# Antibody mutations against a glycine cleavage system H protein

The target is the lipoyl-binding domain of the probable glycine cleavage system H protein from Natronomonas pharaonis.

Target sequence: VVRVGITDFAQDELGDIVFVELPSVGDRIEHEAEFGVIESIKAVSDLYAPVSGEVVAVNDDLEDAPELVNDDPFGDGWLLEVE

Starting antibody Fv, numbered sequentially along each chain: VH: QVQLVQSGAEVKKPGASVKVSCKASGYTSTNLLIHWVRQAPGQGLEWMGWILFHRGITNYAQKVQGRVTMTADTSTSTAYMDLRSLRSDDTAVYYCARRNRRIKLDVWGQGTTVTVSS VL: DIVMTQTPLSLSVTPGQPASISCKSSQSLQSSFRRKRVYWYLQKPGQPPQLLIYEVSNRFSGVPDRFSGSGSGTDFTLKISRVEAEDVGIYYCMQALALPPTFGQGTKVEIK

Predicted structure:
């Protein structure tokens, strides 16, 4: 099981995160393919998968608190987990 | 059942200001993002800006930058759009709309007609 | 800003016949084929806009299956397989690929 976070991407360049769109549990993501969307006050950006696998968990806290991606990227700001 | 209910019609003179309210109900999310869109008579839809309700973060269309202020009152679940220095070409129906996390405007208010005439 | 250009601007359709509305963006969207930030709205007479299609091709809840969306790159299409009287109104496409979001000019659909 691999946990994917924004630190796999250049988070410092995104500015404040206001919205995150992620796949559902059970969806499959593929290395270097888009799997989600992140929106900051500056830009809307695609998220590219760092590994292939099946999504086994999604951080549901990001629906209400997308700023966690900025504020706690190594902790509560995780995105999803894959097998 | 998510609903957006807006304040009533306004008639204003050029140079005045108008403040339109948009009350949200049926929400449990603290990440509520409200867009404002207007429609001049016989014209299409024009985006004016958005506000992230609980954080007060805003983004305004360039065309209205400097004349518009969008605010939110979390205690009453109400968003406001204040447009200043009104001109006759600000005559329009003003809508609020909620954006959900799939980046879609799925709930719209009923609209508020603002008429600017001398 | 990205300009969304709709054609036709007006469409008069015999009941039961198909209708097709085109929406073209001013910029090629080469960054992602999976990025699906084109939306279609219907504004019926006297009503606010209502969402029909999100992310190019997904019907919103309660939207009949006679409505379908498609497209990629700069070219997007809304189709109504059999137009009914309740489909009368103005149809708008919208992009949310870049800020600010922008709408097409609208296509008025009428029954003849």
């Amino acid at each position: 099981v691999v946990r994917v976070g924004i630190t796999d991407f250049a988070q410092d360049e995104l500015g404040d995160i206001v919205f995150v769109e992620l796949p559902s549990v059970g969806d499959r993501i593929e290395h270097e393919a888009e799997f989600g969307v992140i929106e900051s006050i500056k830009a809307v950006s695609d998220l590219y998968a760092p590994v292939s696998g099946e999504v086994v968990a999604v951080n549901d806290d990001l629906e209400d608190a997308p700023e966690l991606v900025n504020d706690d990227p190594f902790g509560d700001g995780w995105l999803l987990e894959v097998e | 059942q998510v609903q957006l209910v807006q304040s009533g019609a306004e008639v204003k003179k050029p140079g005045a200001s108008v403040k339109v309210s948009c009350k949200a109900s049926g929400y449990t999310s603290t990440n509520l993002l409200i867009h404002w869109v207007r429609q001049a008579p016989g014209q299409g839809l024009e985006w004016m800006g958005w506000i992230l309700f609980h954080r007060g973060i805003t983004n305004y269309a360039q065309k209205v930058q400097g004349r518009v202020t969008m605010t939110a009152d979390t205690s009453t679940s109400t968003a406001y759009m204040d447009l200043r220095s009104l001109r006759s070409d600000d005559t329009a129906v003003y809508y609020c709309a909620r954006r959900n996390r799939r980046i879609k405007l799925d709930v719209w208010g009923q609209g508020t007609t603002v008429t600017v005439s001398s | 800003d990205i300009v969304m250009t709709q054609t036709p601007l007006s469409l008069s359709v015999t009941p039961g016949q198909p209708a097709s509305i085109s929406c073209k963006s001013s910029q090629s969207l080469q960054s992602s084929f999976r990025r699906k930030r084109v939306y279609w709205y219907l504004q019926k007479p006297g009503q606010p806009p209502q969402l029909l299609i999100y992310e190019v091709s997904n019907r919103f809840s309660g939207v009949p299956d006679r409505f379908s969306g498609s497209g990629s790159g700069t070219d997007f299409t809304l189709k109504i397989s059999r137009v009914e009287a309740e489909d009368v109104g103005i149809y708008y496409c919208m992009q949310a690929l870049a800020l600010p979001p922008t709408f097409g000019q609208g296509t008025k659909v009428e029954i003849k």

All structures and binding effects described here are computed, and none has been measured.

## Mutant 1: heavy Arg101Tyr

Heavy Arg101 lies in CDR-H3. Its contacts are unknown, because the starting antibody cannot be placed reliably on the target. What happens to binding with tyrosine here?

Result: Binding probably deteriorates, and the starting antibody remains the parent sequence.

The mutant cannot be placed either, so no contact explains the drop. Losing a positive charge may be costly against so acidic a target.

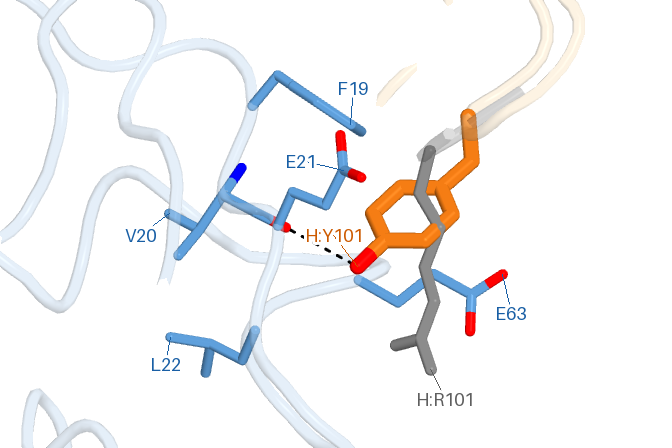
Heavy Arg101Tyr, with the old side chain in gray, the new one in orange, and target residues including Phe19, Glu21 and Glu63 in blue. Only one of the repeated predictions is pictured each time, with dashes for its possible hydrogen bonds; a bond that most other predictions lack is treated as absent in the text.

## Mutant 2: heavy Ile57Leu

Heavy Ile57, in CDR-H2, likewise has no assignable contacts. Is Ile57Leu deleterious to binding?

Result: No, it is predicted to be advantageous. Leu57 enters the parent sequence.

The complex now takes a definite shape, with the leucine against target loop residues Asp16 and Ile41. Moving the side chain's branch away from the backbone may improve the fit.

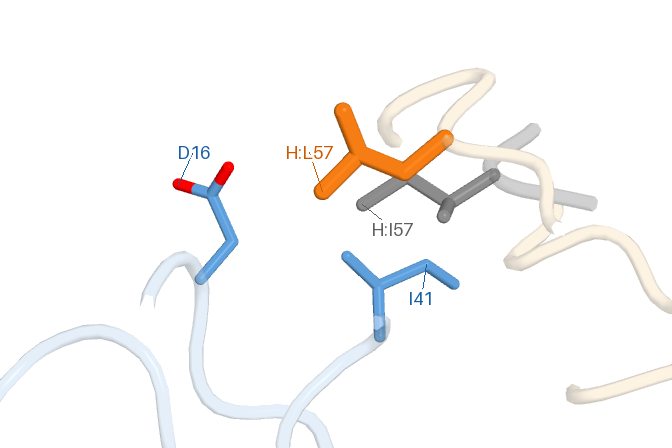
Heavy Ile57Leu beside target Asp16 and Ile41.

## Mutant 3: light Arg37His

Light Arg37, in CDR-L1, forms a salt bridge with target Glu21. Briefly, what does histidine here do to binding?

Result: No appreciable effect is predicted. The parent sequence keeps Arg37.

Histidine finds no lasting partner. Heavy Leu33 gains contact with target Val18, while heavy Arg101 leaves target Phe19 and light Leu99 leaves target Ala43. The salt bridge appears dispensable in this background.

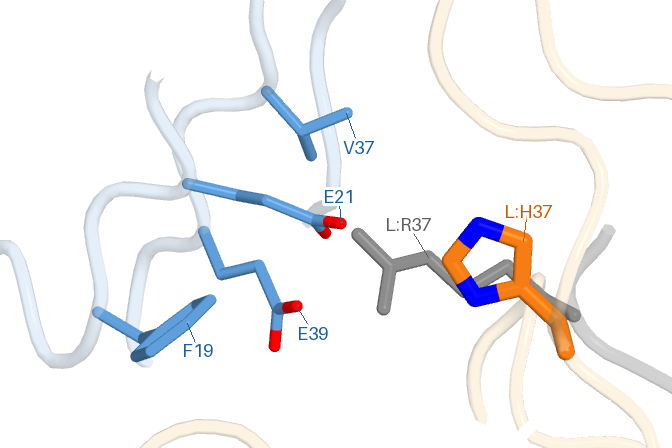
Light Arg37His with target Phe19, Glu21, Val37 and Glu39.

## Mutant 4: heavy Arg55Tyr and light Arg37Tyr

Heavy Arg55, in CDR-H2, forms a salt bridge with target Asp16 and rests against target Glu67. Light Arg37 pairs with target Glu21. Is the double tyrosine mutant worth pursuing?

Result: No, it is predicted to bind far worse and is set aside.

No reliable binding arrangement remains. Since light position 37 tolerates histidine, the loss of heavy Arg55 is the likelier cause, although a bulky light Tyr37 could contribute.

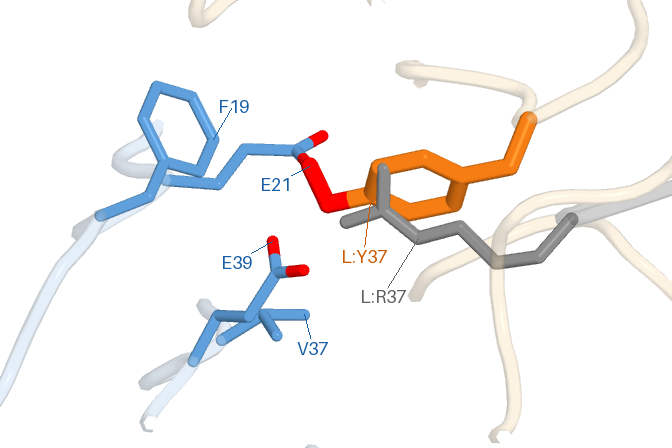
Light Arg37Tyr with target Phe19, Glu21, Val37 and Glu39.

## Mutant 5: light Phe33Lys and light Arg37Glu

In CDR-L1, light Phe33 covers target Glu21 and the stretch from Glu34 to Val37, while light Arg37 pairs with that same Glu21. Will lysine at 33 and glutamate at 37 make binding worse?

Result: No, predicted binding is about equal. Neither mutation is kept.

Light Lys33 makes a backbone hydrogen bond with target Glu34, and light Glu37 holds no stable contact. New contacts elsewhere, including light Arg34 against target Phe35, may offset the losses.

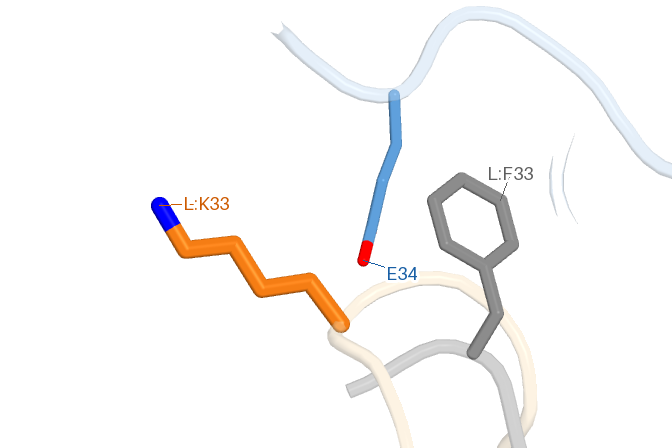
Light Phe33Lys near target Glu34, with the old binder laid onto the new pose.

## Mutant 6: light Ser32Asp

Light Ser32, in CDR-L1, only grazes target Glu34. What happens to binding when the antibody carries aspartate here?

Result: Binding probably stays level, and Ser32 is retained.

Aspartate is just as peripheral, which may be why its negative charge is tolerated. Light Arg34 gains a salt bridge with target Asp46, while heavy Leu57 slips off target Ile41.

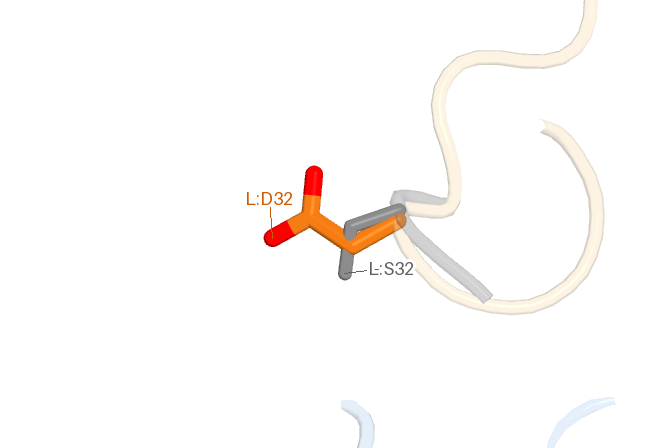
Light Ser32Asp, with no target residue close enough to draw.

## Mutant 7: heavy Leu33Phe

Heavy Leu33, in CDR-H1, makes no consistent contact with the target. Is Leu33Phe deleterious to binding?

Result: No, it is predicted to be highly advantageous. Phe33 joins the parent sequence.

The ring sits on Val18 in a target strand, and probably covers hydrophobic surface that leucine reaches unreliably. Nearby, heavy Arg55 trades its salt bridge with target Asp16 for a hydrogen bond to the backbone of target Ile17.

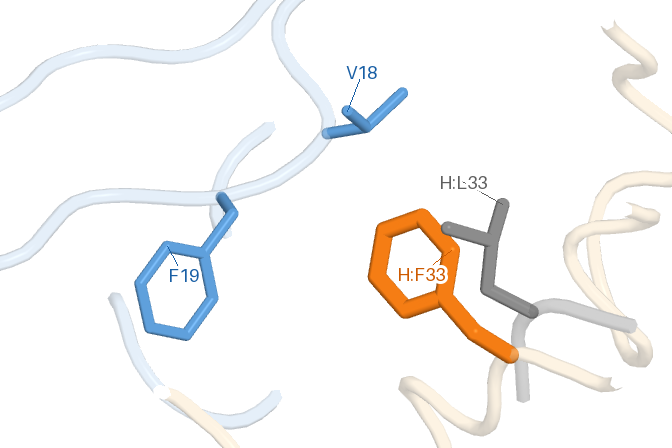
Heavy Leu33Phe beside target Val18 and Phe19.

## Mutant 8: heavy Leu57Phe and heavy Arg99Phe

Heavy Leu57 touches target Asp16 and Ile41. Heavy Arg99, in CDR-H3, lies against target Phe19 and forms a salt bridge with target Glu39. Briefly, what does phenylalanine at both positions do to binding?

Result: It greatly impairs predicted binding. The parent sequence stands.

Heavy Phe57 keeps leucine's contacts and adds target Val18, which heavy Trp50 loses. Heavy Phe99 still meets target Phe19 but cannot pair with Glu39. The lost salt bridge is a plausible cause, though the two mutations are not separated here.

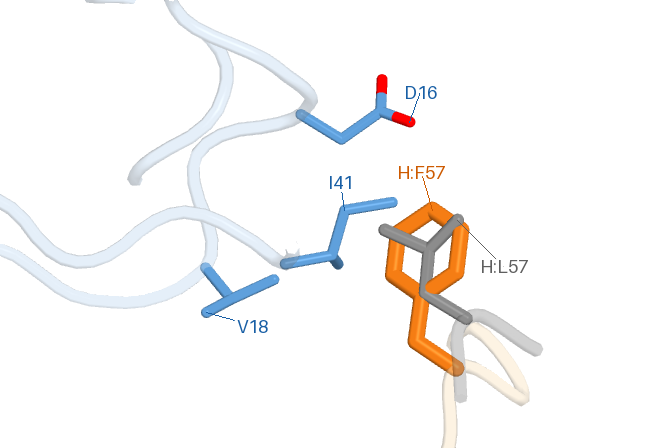
Heavy Leu57Phe with target Asp16, Val18 and Ile41.

## Mutant 9: heavy Arg99Tyr

Heavy Arg99, the partner of target Phe19 and Glu39, now changes alone. Is the tyrosine mutant worth pursuing?

Result: No, it is expected to bind far worse. Arg99 stays.

Tyrosine touches target Phe19 and hydrogen-bonds to target Glu39, while heavy Trp50 and Arg102 lose their packing with target Val18 and Glu21, respectively. A neutral hydroxyl seems a poor substitute for a positive charge beside this carboxylate.

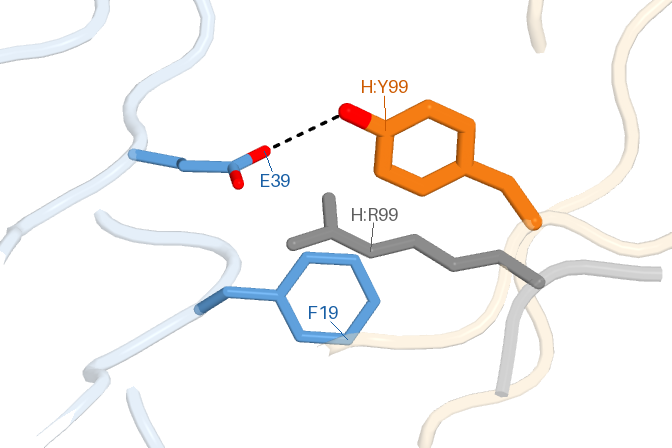
Heavy Arg99Tyr beside target Phe19 and Glu39.

## Mutant 10: heavy Ser29Gly and light Arg34Leu

Heavy Ser29, in CDR-H1, hydrogen-bonds to target Asp64, and light Arg34, in CDR-L1, to the backbone of target Arg28. Is a mutant with glycine and leucine in their places going to bind worse?

Result: Yes, far worse by prediction. Both mutations are dropped.

The antibody no longer has a dependable position on the target. Neither replacement offers a side-chain hydrogen bond, and glycine may also loosen its loop. Either mutation, or both, could be responsible.

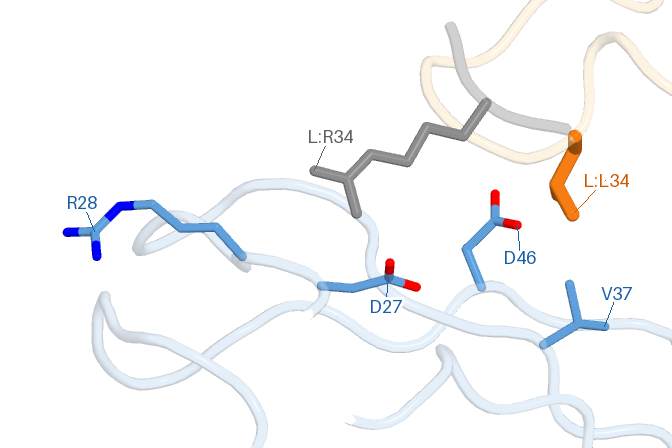
Light Arg34Leu laid onto the earlier design's pose, with target Asp27, Arg28, Val37 and Asp46.

## Mutant 11: heavy Asn31Tyr and heavy Arg99Phe

Heavy Asn31, in CDR-H1, hydrogen-bonds to the backbone of target Val18 and touches target Asp64 and Pro66. Heavy Arg99 engages target Phe19 and Glu39. What happens to binding when both become aromatic?

Result: Binding probably deteriorates sharply. The parent sequence is unchanged.

The modelled complex is too uncertain to read. Losing Arg99 may be enough to explain the drop, so the effect of Tyr31 itself remains unknown.

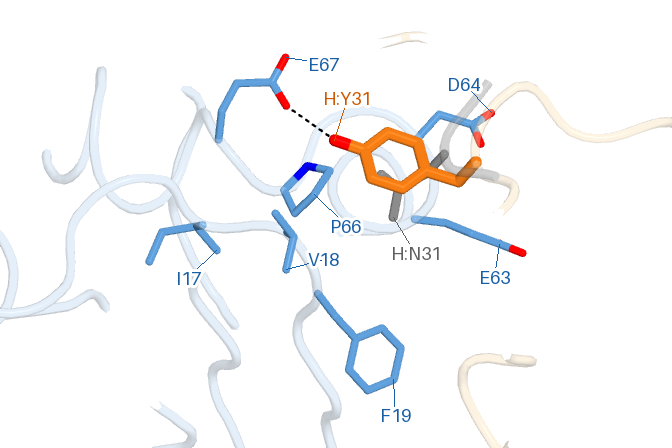
Heavy Asn31Tyr among target residues including Val18, Asp64 and Pro66.

## Mutant 12: heavy Phe33Met

Heavy Phe33 rests on target Val18. Is Phe33Met deleterious to binding?

Result: No, it is predicted to be neutral. Phe33 is retained.

Methionine also reaches target Val18, and light Leu99 picks up target Val44. Taken with the leucine comparison, this suggests that hydrophobic reach matters more here than an aromatic ring.

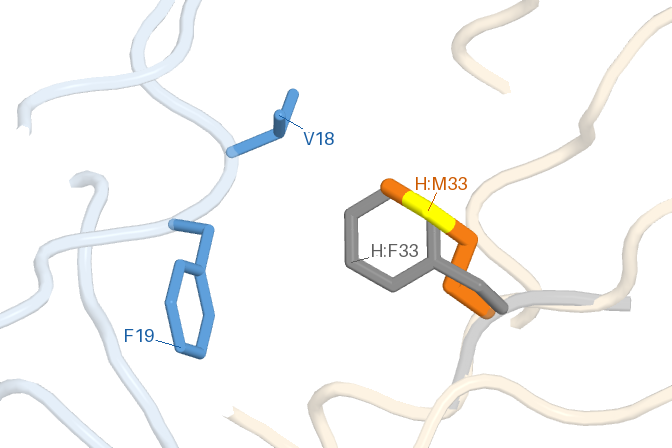
Heavy Phe33Met beside target Val18 and Phe19.

## Mutant 13: heavy Arg55Asn

Heavy Arg55 now hydrogen-bonds to the backbone of target Ile17 and forms a salt bridge with Glu67 in a target helix. Briefly, what does asparagine here do to binding?

Result: It severely impairs predicted binding, so Arg55 stays.

Asparagine only brushes target Glu67, and heavy Asn31 loses its bond to the target Val18 backbone. A new hydrogen bond from heavy His54 to target Glu67 apparently cannot compensate. Arginine's length and charge probably both matter.

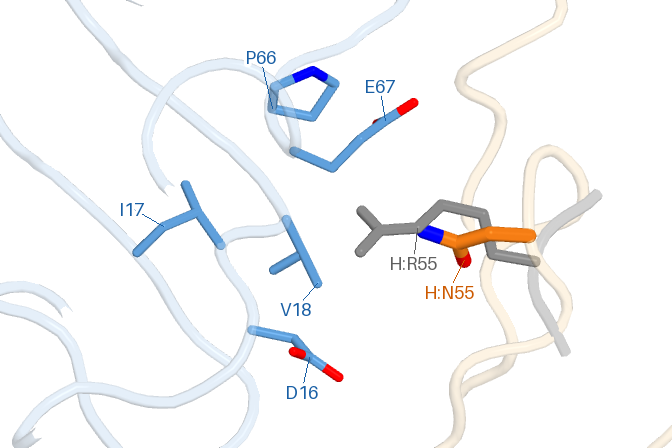
Heavy Arg55Asn with target residues including Asp16, Ile17 and Glu67.

## Mutant 14: light Ser31Thr

Light Ser31, in CDR-L1, is just within reach of target Glu34 and Asp46. Is the threonine mutant worth pursuing?

Result: Not for binding, which is predicted to be essentially unchanged. Ser31 remains.

Threonine hydrogen-bonds to target Asp46. That bond may gain little because it replaces similar bonds to water.

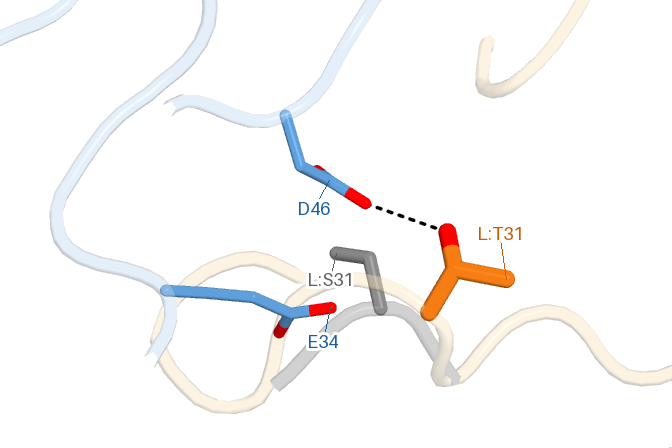
Light Ser31Thr near target Glu34 and Asp46.

## Mutant 15: heavy Arg101Lys and light Leu97Phe

Heavy Arg101 leans on target Phe19 and forms a salt bridge with target Glu63. Light Leu97, in CDR-L3, skims target Val44. Is this double mutant going to bind worse?

Result: No, it is predicted to bind better. Both mutations enter the parent sequence.

Lysine preserves arginine's contacts, and phenylalanine still hardly meets target Val44. The new contacts arise in CDR-L1, where light Ser32 and Phe33 engage target Glu34 and light Arg34 meets target Val37. The benefit may be indirect, and this pair alone cannot assign it to either mutation.

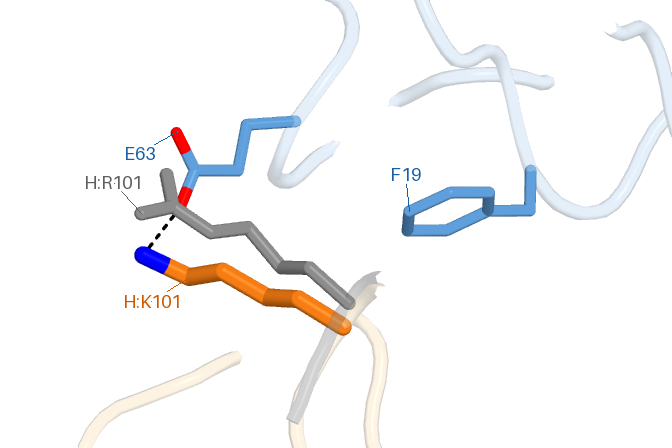
Heavy Arg101Lys beside target Phe19 and Glu63.

## Mutant 16: heavy Lys101Arg

Heavy Lys101 touches target Phe19 and pairs with target Glu63. What happens to binding when arginine returns while light Phe97 stays?

Result: Binding probably stays level. The parent sequence keeps Lys101.

The contacts are unchanged, so either positive residue seems to serve. This points to light Phe97 as the source of the preceding gain, perhaps through positioning CDR-L1, since its own target contact explains little.

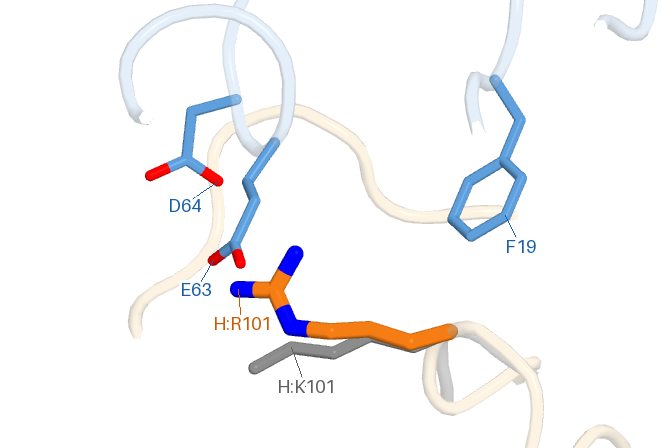
Heavy Lys101Arg with target Phe19, Glu63 and Asp64.

## Mutant 17: light Phe33Trp

Light Phe33 lies across target Glu34, Phe35 and Gly36. Is Phe33Trp deleterious to binding?

Result: No, it is computed to be neutral, and it is not carried forward.

The larger ring also reaches target Glu21, Leu22, Pro23 and Val37. However, heavy Arg102 loses packing with target Phe19, as does light Ser32 with target Glu34, so gains and losses may cancel.

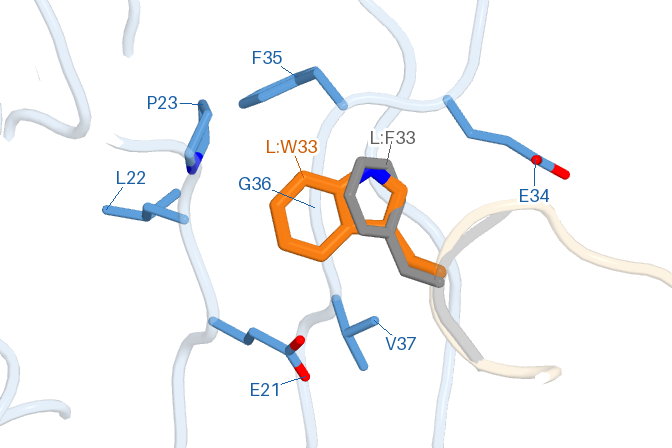
Light Phe33Trp with target Glu21 to Pro23 and Glu34 to Val37.

## Mutant 18: heavy Trp50Ile

Heavy Trp50, in CDR-H2, spans target Val18 and Ile41. Briefly, what does isoleucine here do to binding?

Result: It impairs predicted binding. Trp50 stays.

Isoleucine loses target Val18 and scarcely reaches target Ile41. It is probably too small to cover this hydrophobic patch, even though heavy Asn59 now packs against target Ile41.

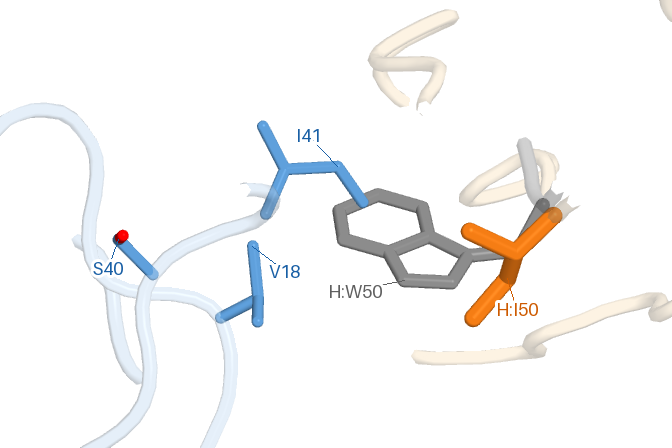
Heavy Trp50Ile with target Val18, Ser40 and Ile41.

## The design with heavy Leu33Phe, Ile57Leu and Arg101Lys and light Leu97Phe

Mutant 15 ranks best overall. It has a confidently modelled interface and is predicted to bind far better than the starting antibody.

Its sequence: VH: QVQLVQSGAEVKKPGASVKVSCKASGYTSTNLFIHWVRQAPGQGLEWMGWILFHRGLTNYAQKVQGRVTMTADTSTSTAYMDLRSLRSDDTAVYYCARRNKRIKLDVWGQGTTVTVSS VL: DIVMTQTPLSLSVTPGQPASISCKSSQSLQSSFRRKRVYWYLQKPGQPPQLLIYEVSNRFSGVPDRFSGSGSGTDFTLKISRVEAEDVGIYYCMQAFALPPTFGQGTKVEIK

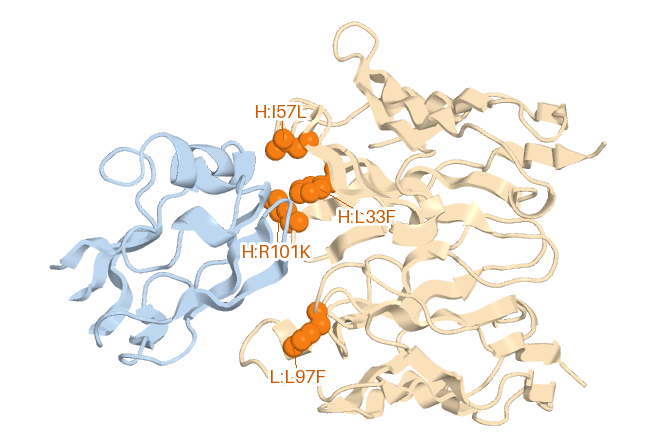
The whole final complex, with the target in pale blue, the binder in pale orange and the side chains that differ from the start as orange spheres.

## What this target wants from a binder

The predictions favor hydrophobic cover over target Val18 and Ile41, supplied by phenylalanine or methionine at heavy 33, tryptophan at heavy 50 and leucine at heavy 57. Phenylalanine at light 97 appears to help indirectly.

Around that patch, they favor long, positive side chains facing the target's acids: heavy Arg55 at Glu67, heavy Arg99 at Glu39, and lysine or arginine at heavy 101 for Glu63. The last two positions also pack against target Phe19.

CDR-L1 is more forgiving, with several substitutions at light 31, 32, 33 and 37 leaving predicted binding level, even when they add contacts. Heavy Ser29, heavy Asn31 and light Arg34 make polar contacts and are prudent to keep, although the evidence comes only from double mutants.

The predictions argue against shrinking heavy Trp50 and against uncharged replacements at heavy 55, 99 or 101, even where an aromatic ring preserves some packing.